# Antibody Fv design against Bdellovibrionales ribonuclease P protein

An isoleucine in a loop, just ahead of a tyrosine–threonine–tyrosine stretch, marks this site on the ribonuclease P protein component from Bdellovibrionales. The binder was an antibody Fv, mutated in steps that each started from the best design so far. All structures were computer models, and all effects on binding were predicted from them rather than measured.

Target: MNKTKQNKTEQNKLVTLNLKEDFSNLKKNGNTFRPVSWALFNYKKNIYTYSRFAWTIPSYLATAVIRNRLKRWCRTIAKEHKDLNNNDINIVFLRQKKDFYKNLNYETFSSGLKKALQNIQK

Starting Fv: VH: EVQLQQSGAELVKPGSSVKISCKTSGDTSTFALYNWVKQSHGKSLEWIGNIFSDGSDTRYNQKFKGKATLTVDKSSSTAYIQLNSLTSEDSAVYYCARRAVVTTKRGNRTQDYWGQGTTLTVSS VL: DIVMTQSPASLSASVGDTVTITCRASEFIDIEVTWYQQKQGGSPQLLVYAADNLADAVPSRFSGSGSGTQFSLKINRLQPEDFGTYYCQHFSPSLSAFGGGTKLEIK

Predicted structure:
């Protein structure tokens, strides 16, 4: 088995934004859309045949364990939808009442964000 | 069909500046990336920089910072490169290329069209 | 800065041969490699994007592969019109680099 193809399959299906200039371009020239009360999308069309994802999960929202769970859930959702269009997308998590993110389950998380991702792709 | 037409060959003296244009015609998306590429005679391709068609971001190869300036005119679908303080080492063919994504029945696909090239000769 | 190391620099082959050109990135670049063909006197033409996606109208005898840092372009059943120079590129709007090229000559 080719290591290069294996690495592509396991890691590269989800390409994340990590350059400061990419975030700056999204903020300056992107669209903003709030699909749920606890998150918004900041997005803009890109020049790849797939979407690239980032998430902004401020440290004050939840503990590191809960924030890491949100990151894993973001990766799962993004991986399932990255090939439907070609946008750079930052998922920005918003301040909520105490323990909101602690008590958030995957079904509620995923249904809200999947619907929004599908609407961008329309 | 998308076509890129570059401005004509330039013969200039050392120390001068030149501005090369790259006009896109045909079916175009409103969002694309223009790439500028240098090729000295008999040599490989060398990346100069990129600029988005909406002017939102411009990136340069470090080697060409200060030498090259990229701009776009959104209303005419024309990209430009300005080359300053020319020396004989700037003599080359300069290409523009335009990359965009189109949606097809088979999914998203890349378009990548190149201009015909502009020969720049810097001679005393 | 990313360096793309392309090999071989030149290659002689006969019509009907299968040839492989390789490109190695100095850093992990995932799948963001583009391959071009440049015939003498012409502009580069897209062959492959995102490592293994064939561009429109490119014959199926061309194929790309690889990810991470190691990439290849394969040409099966070489035709007379395939000679020219081939380039790999790390394609990115933020940072990009070309390989040194491979001149493919038909015996």
């Amino acid at each position: 088995m080719n290591k290069t193809k294996q690495n592509k399959t396991e890691q590269n299906k989800l390409v994340t934004l990590n350059l400061k200039e990419d975030f700056s371009n999204l903020k300056k020239n992107g669209n903003t859309f709030r699909p749920v009360s606890w998150a918004l999308f900041n997005y803009k069309k890109n020049i790849y045949t797939y979407s690239r994802f980032a998430w902004t999960i401020p440290s004050y929202l939840a503990t590191a364990v809960i924030r890491n769970r949100l990151k894993r859930w973001c990766r799962t959702i993004a991986k399932e939808h990255k090939d439907l269009n070609n946008n750079d997308i930052n998922i920005v998590f918003l301040r909520q009442k105490k323990d909101f993110y602690k008590n958030l389950n995957y079904e509620t998380f995923s249904s809200g964000l999947k619907k929004a991702l599908q609407n961008i792709q329309k | 069909e998308v076509q890129l037409q570059q401005s004509g060959a330039e013969l200039v003296k050392p120390g001068s500046s030149v501005k090369i244009s790259c006009k896109t015609s045909g079916d175009t998306s409103t969002f694309a990336l223009y790439n500028w590429v240098k090729q000295s005679h008999g040599k490989s391709l060398e990346w100069i920089g990129n600029i988005f068609s909406d002017g939102s971001d411009t990136r340069y190869n470090q080697k060409f910072k200060g030498k090259a300036t990229l701009t776009v005119d959104k209303s005419s679908s024309t990209a430009y490169i300005q080359l300053n303080s020319l020396t004989s080492e700037d003599s080359a063919v300069y290409y523009c290329a335009r990359r965009a994504v189109v949606t097809t029945k088979r999914g998203n696909r890349t378009q990548d069209y190149w201009g015909q090239g502009t020969t720049l000769t810097v001679s005393s | 800065d990313i360096v793309m190391t392309q090999s071989p620099a030149s290659l002689s082959a006969s019509v009907g041969d299968t040839v492989t050109i390789t490109c190695r990135a100095s850093e992990f670049i995932d799948i963001e490699v583009t391959w071009y063909q440049q015939k003498q006197g012409g502009s580069p033409q897209l062959l492959v994007y995102a490592a293994d996606n064939l561009a429109d109208a490119v014959p199926s005898r061309f194929s790309g592969s690889g990810s991470g840092t190691q990439f290849s372009l394969k040409i099966n059943r070489l035709q007379p019109e395939d000679f020219g120079t081939y380039y790999c590129q790390h394609f990115s709007p933020s940072l990009s680099a070309f390989g040194g090229g491979t001149k493919l000559e038909i015996k």

H: and L: mark the binder's heavy and light chains, and unprefixed residues belong to the target. Numbering is sequential along each chain and follows no antibody scheme.

At the start, H:Phe31, H:Leu33, H:Phe52, H:Val101, L:Phe91 and L:Pro93 surrounded that isoleucine, Ile47.

## Step 1: H:Phe31Leu

H:Phe31Leu, in CDR-H1, left predicted binding about the same and was not kept. Phenylalanine had rested against Lys45 and Ile47, whereas leucine only grazed Lys44 and Lys45. The ring's contacts therefore seemed dispensable in this design.

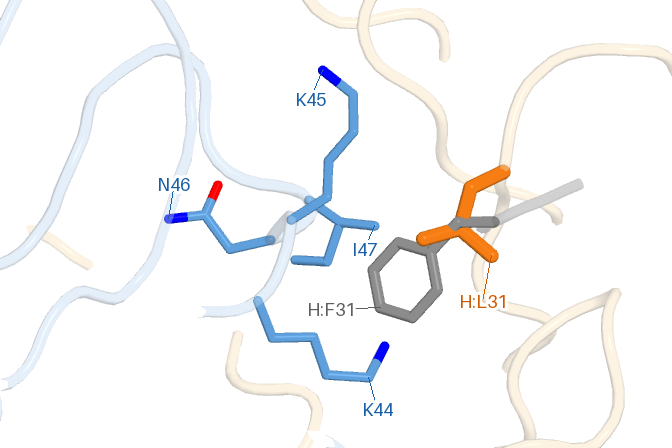
H:Phe31Leu beside Lys44, Lys45 and Ile47, with the old side chain gray, the new one orange and target residues blue. Each close-up shows one of several predicted models, with close polar atoms joined by dashes; the discussion ignores those that don't recur across predictions.

## Step 2: H:Ser56Thr/L:Phe28Trp/L:Pro93Glu

H:Ser56Thr/L:Phe28Trp/L:Pro93Glu gave a predicted gain and became the best design so far. In CDR-H2, threonine lay against Asn29 as serine had. In CDR-L1, the larger tryptophan reached Lys8, where phenylalanine had found no lasting partner. In CDR-L3, glutamate traded proline's packing with Ile47 and Tyr48 for faint contact with Leu19 and Tyr48.

The Fv also repositioned: L:Glu32 met Tyr50, H:Phe31 and L:Phe91 left Ile47, and H:Asp57 approached the similarly charged Asp22. With so much changing, no single mutation could be credited.

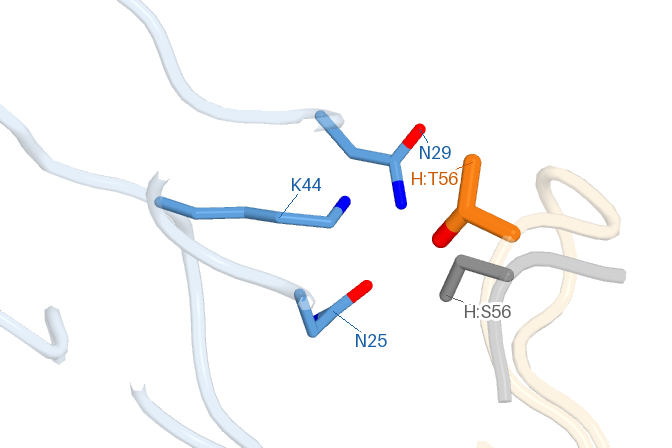
H:Ser56Thr with Asn25, Asn29 and Lys44.

## Step 3: H:Val101Ile

H:Val101Ile made no appreciable predicted difference, so valine stayed. Both side chains at this CDR-H3 position nestled against Ile47, Tyr48, Thr49 and Asn86, and the extra carbon found no new partner. Small rearrangements around L:Phe91 and L:Glu93 brought no net benefit. Either branched hydrophobic residue appeared to suit the spot.

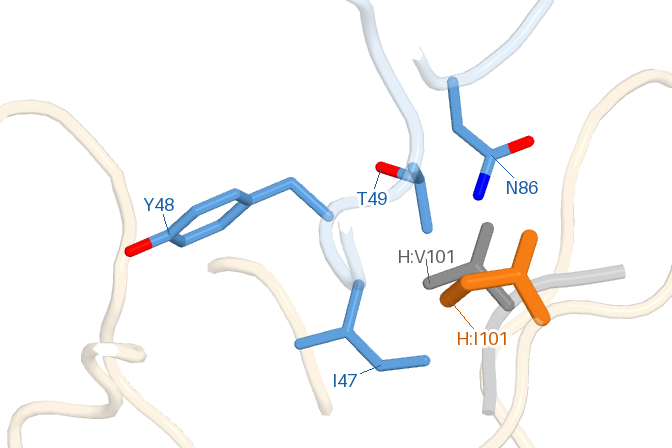
H:Val101Ile among Ile47, Tyr48, Thr49 and Asn86.

## Step 4: H:Phe52His/L:Asp30Asn/L:Glu32Met

H:Phe52His/L:Asp30Asn/L:Glu32Met was predicted to impair binding and was dropped. In CDR-H2, the smaller, more polar histidine lost phenylalanine's contact with Ile47 and merely brushed Lys44. In CDR-L1, methionine still lay against Tyr48 and Tyr50 but lacked glutamate's hydrogen bond to Tyr50. L:Asn30 skimmed Tyr50, where aspartate had skimmed Glu10 and Val15. Either the lost packing or the lost hydrogen bond could have been responsible.

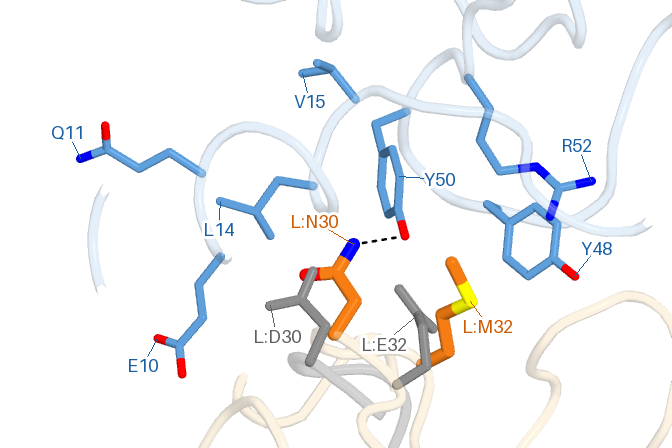
L:Glu32Met and L:Asp30Asn near Glu10, Val15, Tyr48 and Tyr50.

## Step 5: H:Phe31Tyr

H:Phe31Tyr produced a predicted loss and was discarded. Phenylalanine had by now settled against Lys45 and Asn46. Tyrosine kept Lys45 and hydrogen-bonded to Lys44, but gave up Asn46. Since leucine had been tolerated earlier, this position may prefer a nonpolar side chain, with the hydroxyl costing more to accommodate than its bond returned.

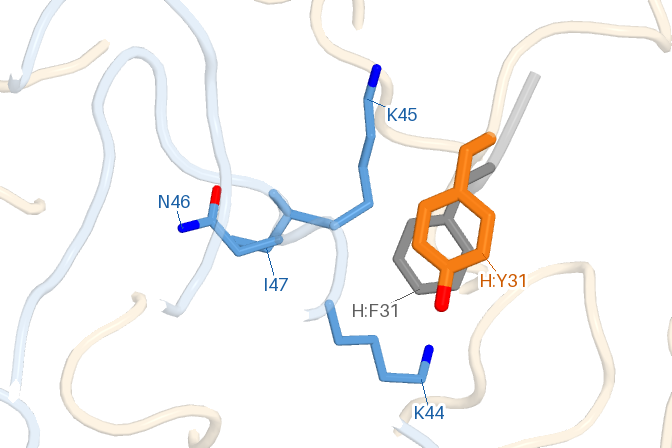
H:Phe31Tyr alongside Lys44, Lys45, Asn46 and Ile47.

## Step 6: L:Phe91Val

With L:Phe91Val, in CDR-L3, predicted binding was essentially level, and phenylalanine was retained. Its link to Tyr48 had been a backbone hydrogen bond, which faded to a slight touch with valine. Nearby, L:Glu93 picked up contact with Asn46 and a bond to the Ile47 backbone, though it also neared Asp22. The aromatic ring did not appear essential.

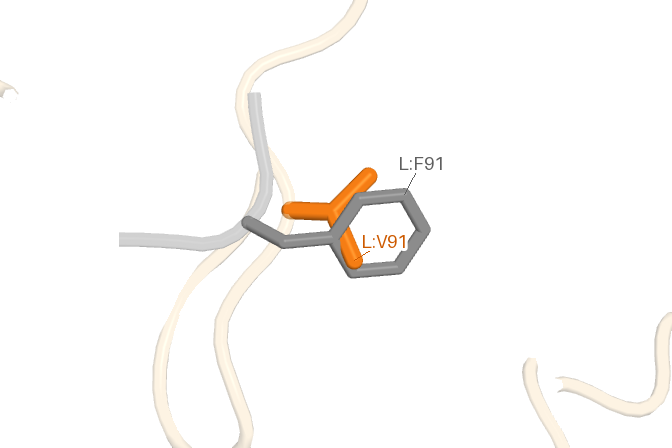
L:Phe91Val, with no target residue near enough to be drawn.

## Step 7: L:Asp30Gly

L:Asp30Gly was predicted to improve binding and was carried forward. Aspartate had hovered at the edge of Glu10 and Val15, while glycine made no consistent contact. H:Phe31 and L:Phe91 returned to Ile47, although hydrogen bonds from L:Phe91 to Tyr48 and from L:Ser94 to Asp22 disappeared. Near Asp22, H:Asp57 withdrew and L:Glu93 approached.

Removing an acid near Glu10 may have eased repulsion, or glycine may have let CDR-L1 settle differently. Asparagine had also removed the charge in step 4, but the accompanying mutations obscured its effect.

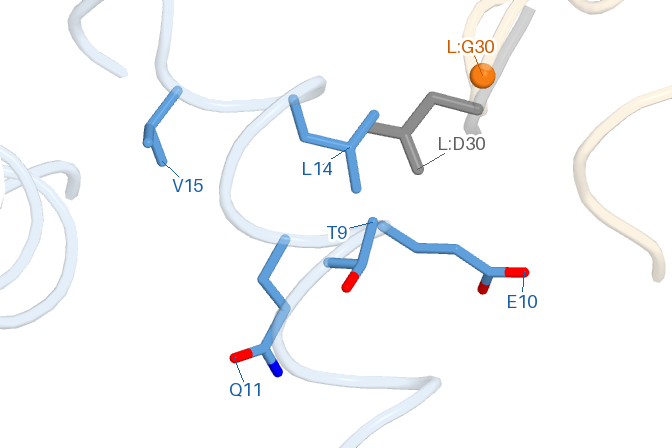
L:Asp30Gly near Glu10, Leu14 and Val15.

## Step 8: H:Arg59Tyr/L:Trp28Phe/L:Gly30Tyr

A large predicted loss followed H:Arg59Tyr/L:Trp28Phe/L:Gly30Tyr, and the set was rejected. H:Arg59, in CDR-H2, had formed salt bridges with the helical residues Glu21 and Asp22 and a hydrogen bond to the Glu21 backbone. Uncharged tyrosine only just reached Glu21.

The light chain actually gained packing, with L:Phe28 against Glu10 and Leu14 and L:Tyr30 against Leu14 and Tyr50. The lost charge pairing was thus the likeliest cause, though it was not tested alone.

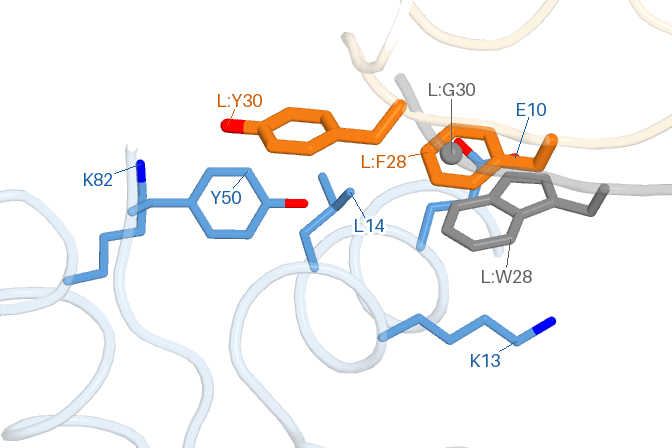
L:Gly30Tyr and L:Trp28Phe with Glu10, Leu14 and Tyr50.

## Step 9: H:Thr56Ser

The reversion H:Thr56Ser was neutral in the prediction, and threonine remained. Serine preserved the packing and backbone hydrogen bond with Asn29 and the hydrogen bond to Lys44, losing only the packing against that lysine. Threonine's methyl group apparently added little, which suggested that the gain in step 2 owed more to the light-chain mutations.

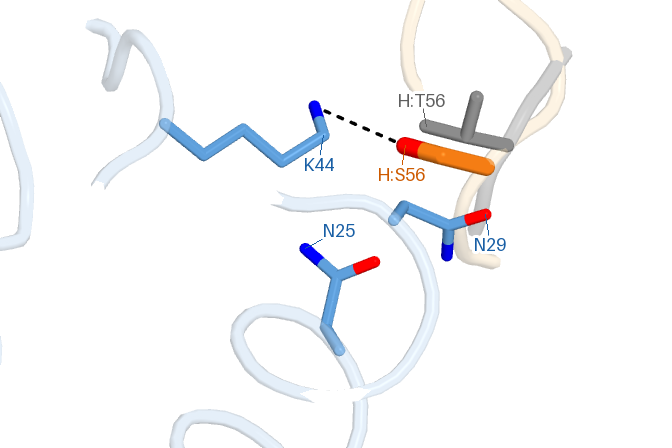
H:Thr56Ser next to Asn25, Asn29 and Lys44.

## Step 10: H:Arg59Ser/H:Arg109Lys/L:Phe91Leu

H:Arg59Ser/H:Arg109Lys/L:Phe91Leu was expected to hurt binding severely and was not adopted. Serine, short and neutral, lost all of arginine's interactions with Glu21 and Asp22, and the Fv moved on the target. H:Lys109 in CDR-H3 grazed Thr49 just as arginine had. L:Leu91 exchanged packing with Ile47 for a backbone hydrogen bond to Tyr48.

As in step 8, a steep decline accompanied removal of H:Arg59, strengthening the inference that the acidic pair needs a positive partner.

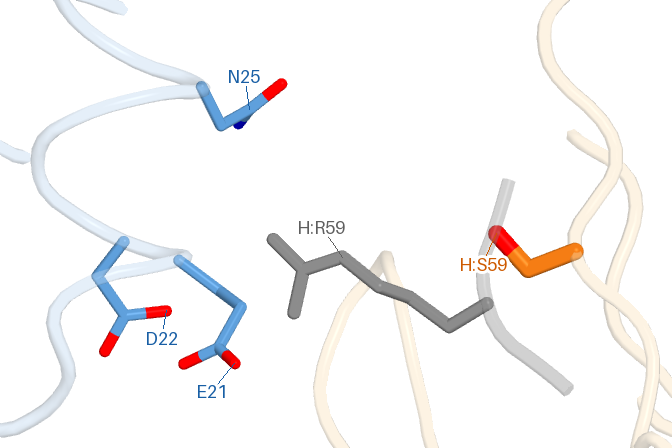
H:Arg59Ser opposite Glu21, Asp22 and Asn25.

## Step 11: H:Arg99Tyr

H:Arg99Tyr, at the base of CDR-H3, came out as a predicted loss, so arginine stayed. Both residues made only marginal contact with Ile47, and the contacts did not explain the result. A rigid ring may have fitted the base of the loop less well than a flexible, charged chain.

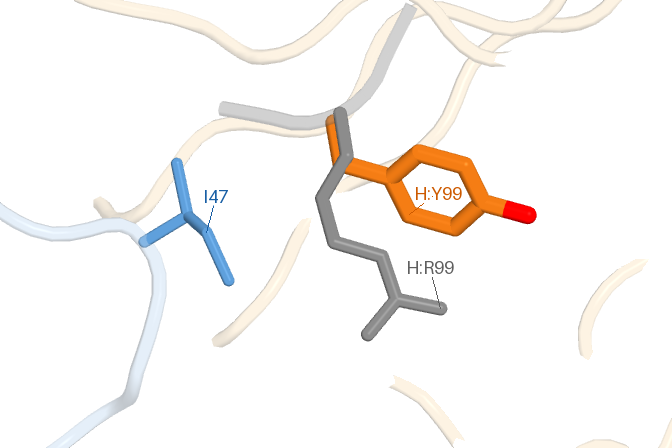
H:Arg99Tyr near Ile47.

## Step 12: H:Asp57Ser/L:Ala55Glu/L:Ser92Ala

H:Asp57Ser/L:Ala55Glu/L:Ser92Ala was expected to help and became the best design so far. In CDR-H2, serine touched Asn25 more lightly than aspartate had, while neighboring H:Thr56 gained hydrogen bonds to that asparagine. H:Arg99 also bonded to the Ile47 backbone. Position L:55 in CDR-L2 stayed clear of the target, and L:92 in CDR-L3 remained at the fringe of Tyr48.

In exchange, L:Glu32 lost its bond to Tyr50, L:Phe91 left Ile47 and L:Glu93 left Asn46. A smaller, neutral residue may have let CDR-H2 sit better on this acidic helix, but the three effects could not be separated.

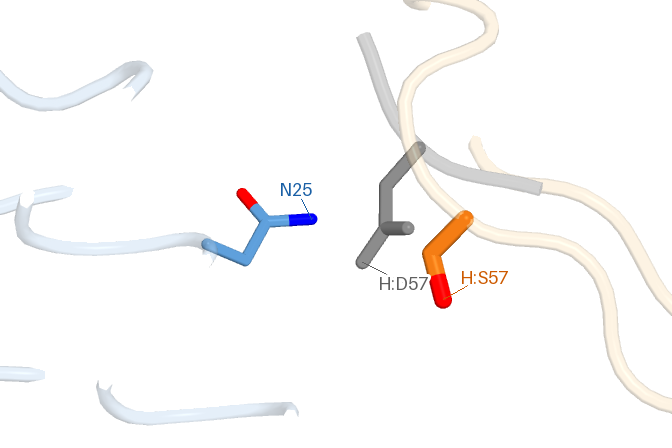
H:Asp57Ser beside Asn25.

## Step 13: L:Glu93Leu

L:Glu93Leu was predicted to impair binding sharply and was set aside. Leucine kept glutamate's contact with Leu19 and removed a negative charge near Asp22, which would ordinarily look favorable. The only bond lost was a distant one, the backbone hydrogen bond between H:Thr56 and Asn25. These contacts did not account for so large a decline.

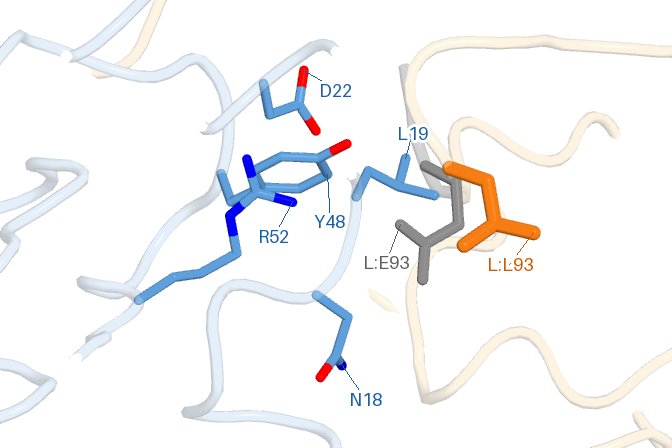
L:Glu93Leu with Leu19, Asp22, Tyr48 and Arg52.

## Step 14: L:Tyr49Arg

The framework mutation L:Tyr49Arg led to a large predicted loss and was also left behind. Tyrosine had only brushed the target's Thr49, and arginine made no persistent contact. L:Glu32 regained its bond to Tyr50, but backbone hydrogen bonds vanished between H:Thr56 and Asn25, H:Val101 and Lys45, and H:Asn108 and Asn85. Such scattered effects suggested that the tyrosine helped hold the binding loops in place.

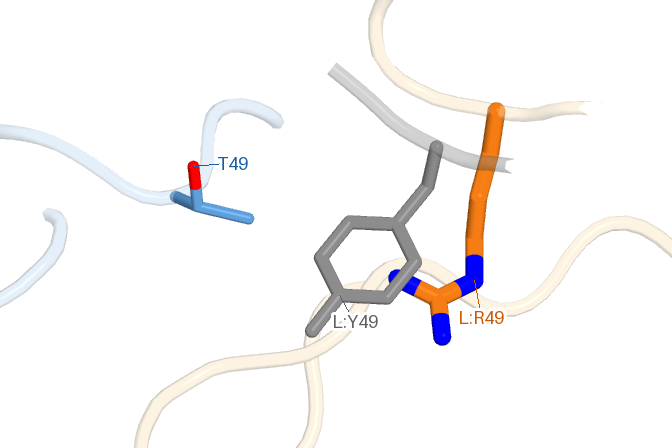
L:Tyr49Arg near the target's Thr49.

## Step 15: L:Ala92Lys

L:Ala92Lys had little predicted effect, and alanine was kept. Both residues made only glancing contact with Tyr48. Tolerance of a long, charged side chain suggested that this position had room to spare.

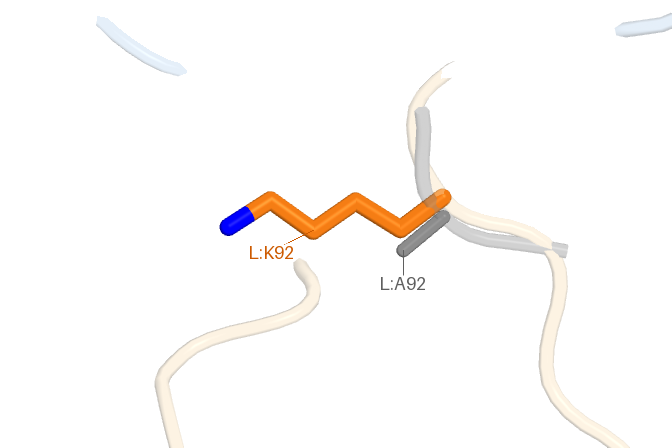
L:Ala92Lys, with no target residue within drawing range.

## Final design

The design from step 12 was the best overall, with a large predicted gain over the start and a confidently modelled interface. It carried H:Ser56Thr/H:Asp57Ser and L:Phe28Trp/L:Asp30Gly/L:Ala55Glu/L:Ser92Ala/L:Pro93Glu.

Final Fv: VH: EVQLQQSGAELVKPGSSVKISCKTSGDTSTFALYNWVKQSHGKSLEWIGNIFSDGTSTRYNQKFKGKATLTVDKSSSTAYIQLNSLTSEDSAVYYCARRAVVTTKRGNRTQDYWGQGTTLTVSS VL: DIVMTQSPASLSASVGDTVTITCRASEWIGIEVTWYQQKQGGSPQLLVYAADNLEDAVPSRFSGSGSGTQFSLKINRLQPEDFGTYYCQHFAESLSAFGGGTKLEIK

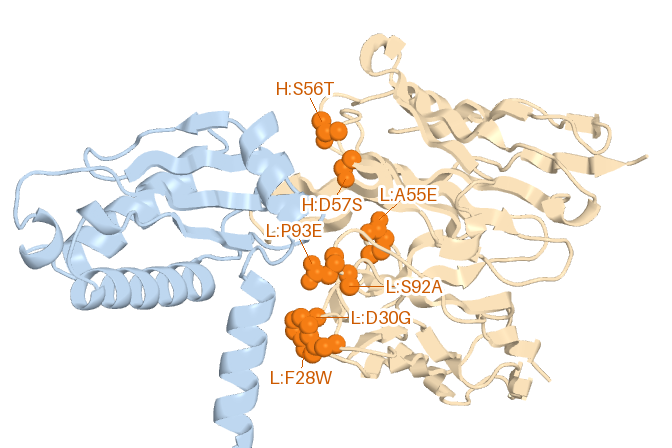
The final complex, with the target pale blue, the binder pale orange and side chains that differ from the start as orange spheres.

## What the predictions favor

The predictions favored nonpolar cover for the Ile47 loop, supplied by H:Phe31, H:Leu33, H:Phe52 and a branched residue at H:101. Polar groups complemented it: H:Arg99 and H:Asn108 bonded to the target's backbone, and L:Glu32 hydrogen-bonded to Thr49 while lying against Tyr48 and Tyr50.

Around that core, the models favored arginine at H:59 facing Glu21 and Asp22, and a small hydroxyl residue at H:56 by Asn25 and Asn29. H:Asp54 paired with Lys44, and L:Trp28 covered Glu10, Lys13 and Leu14, though neither contribution was isolated. Glycine was preferred over aspartate at L:30, while L:91 and L:92 allowed some variety.

The predictions argued against tyrosine at H:31 or H:99, leucine in place of L:Glu93, arginine in place of L:Tyr49 and, on the evidence of combined mutations, removal of the H:59 charge. Sparse contact with the target was no guarantee that a residue could be replaced without a predicted loss.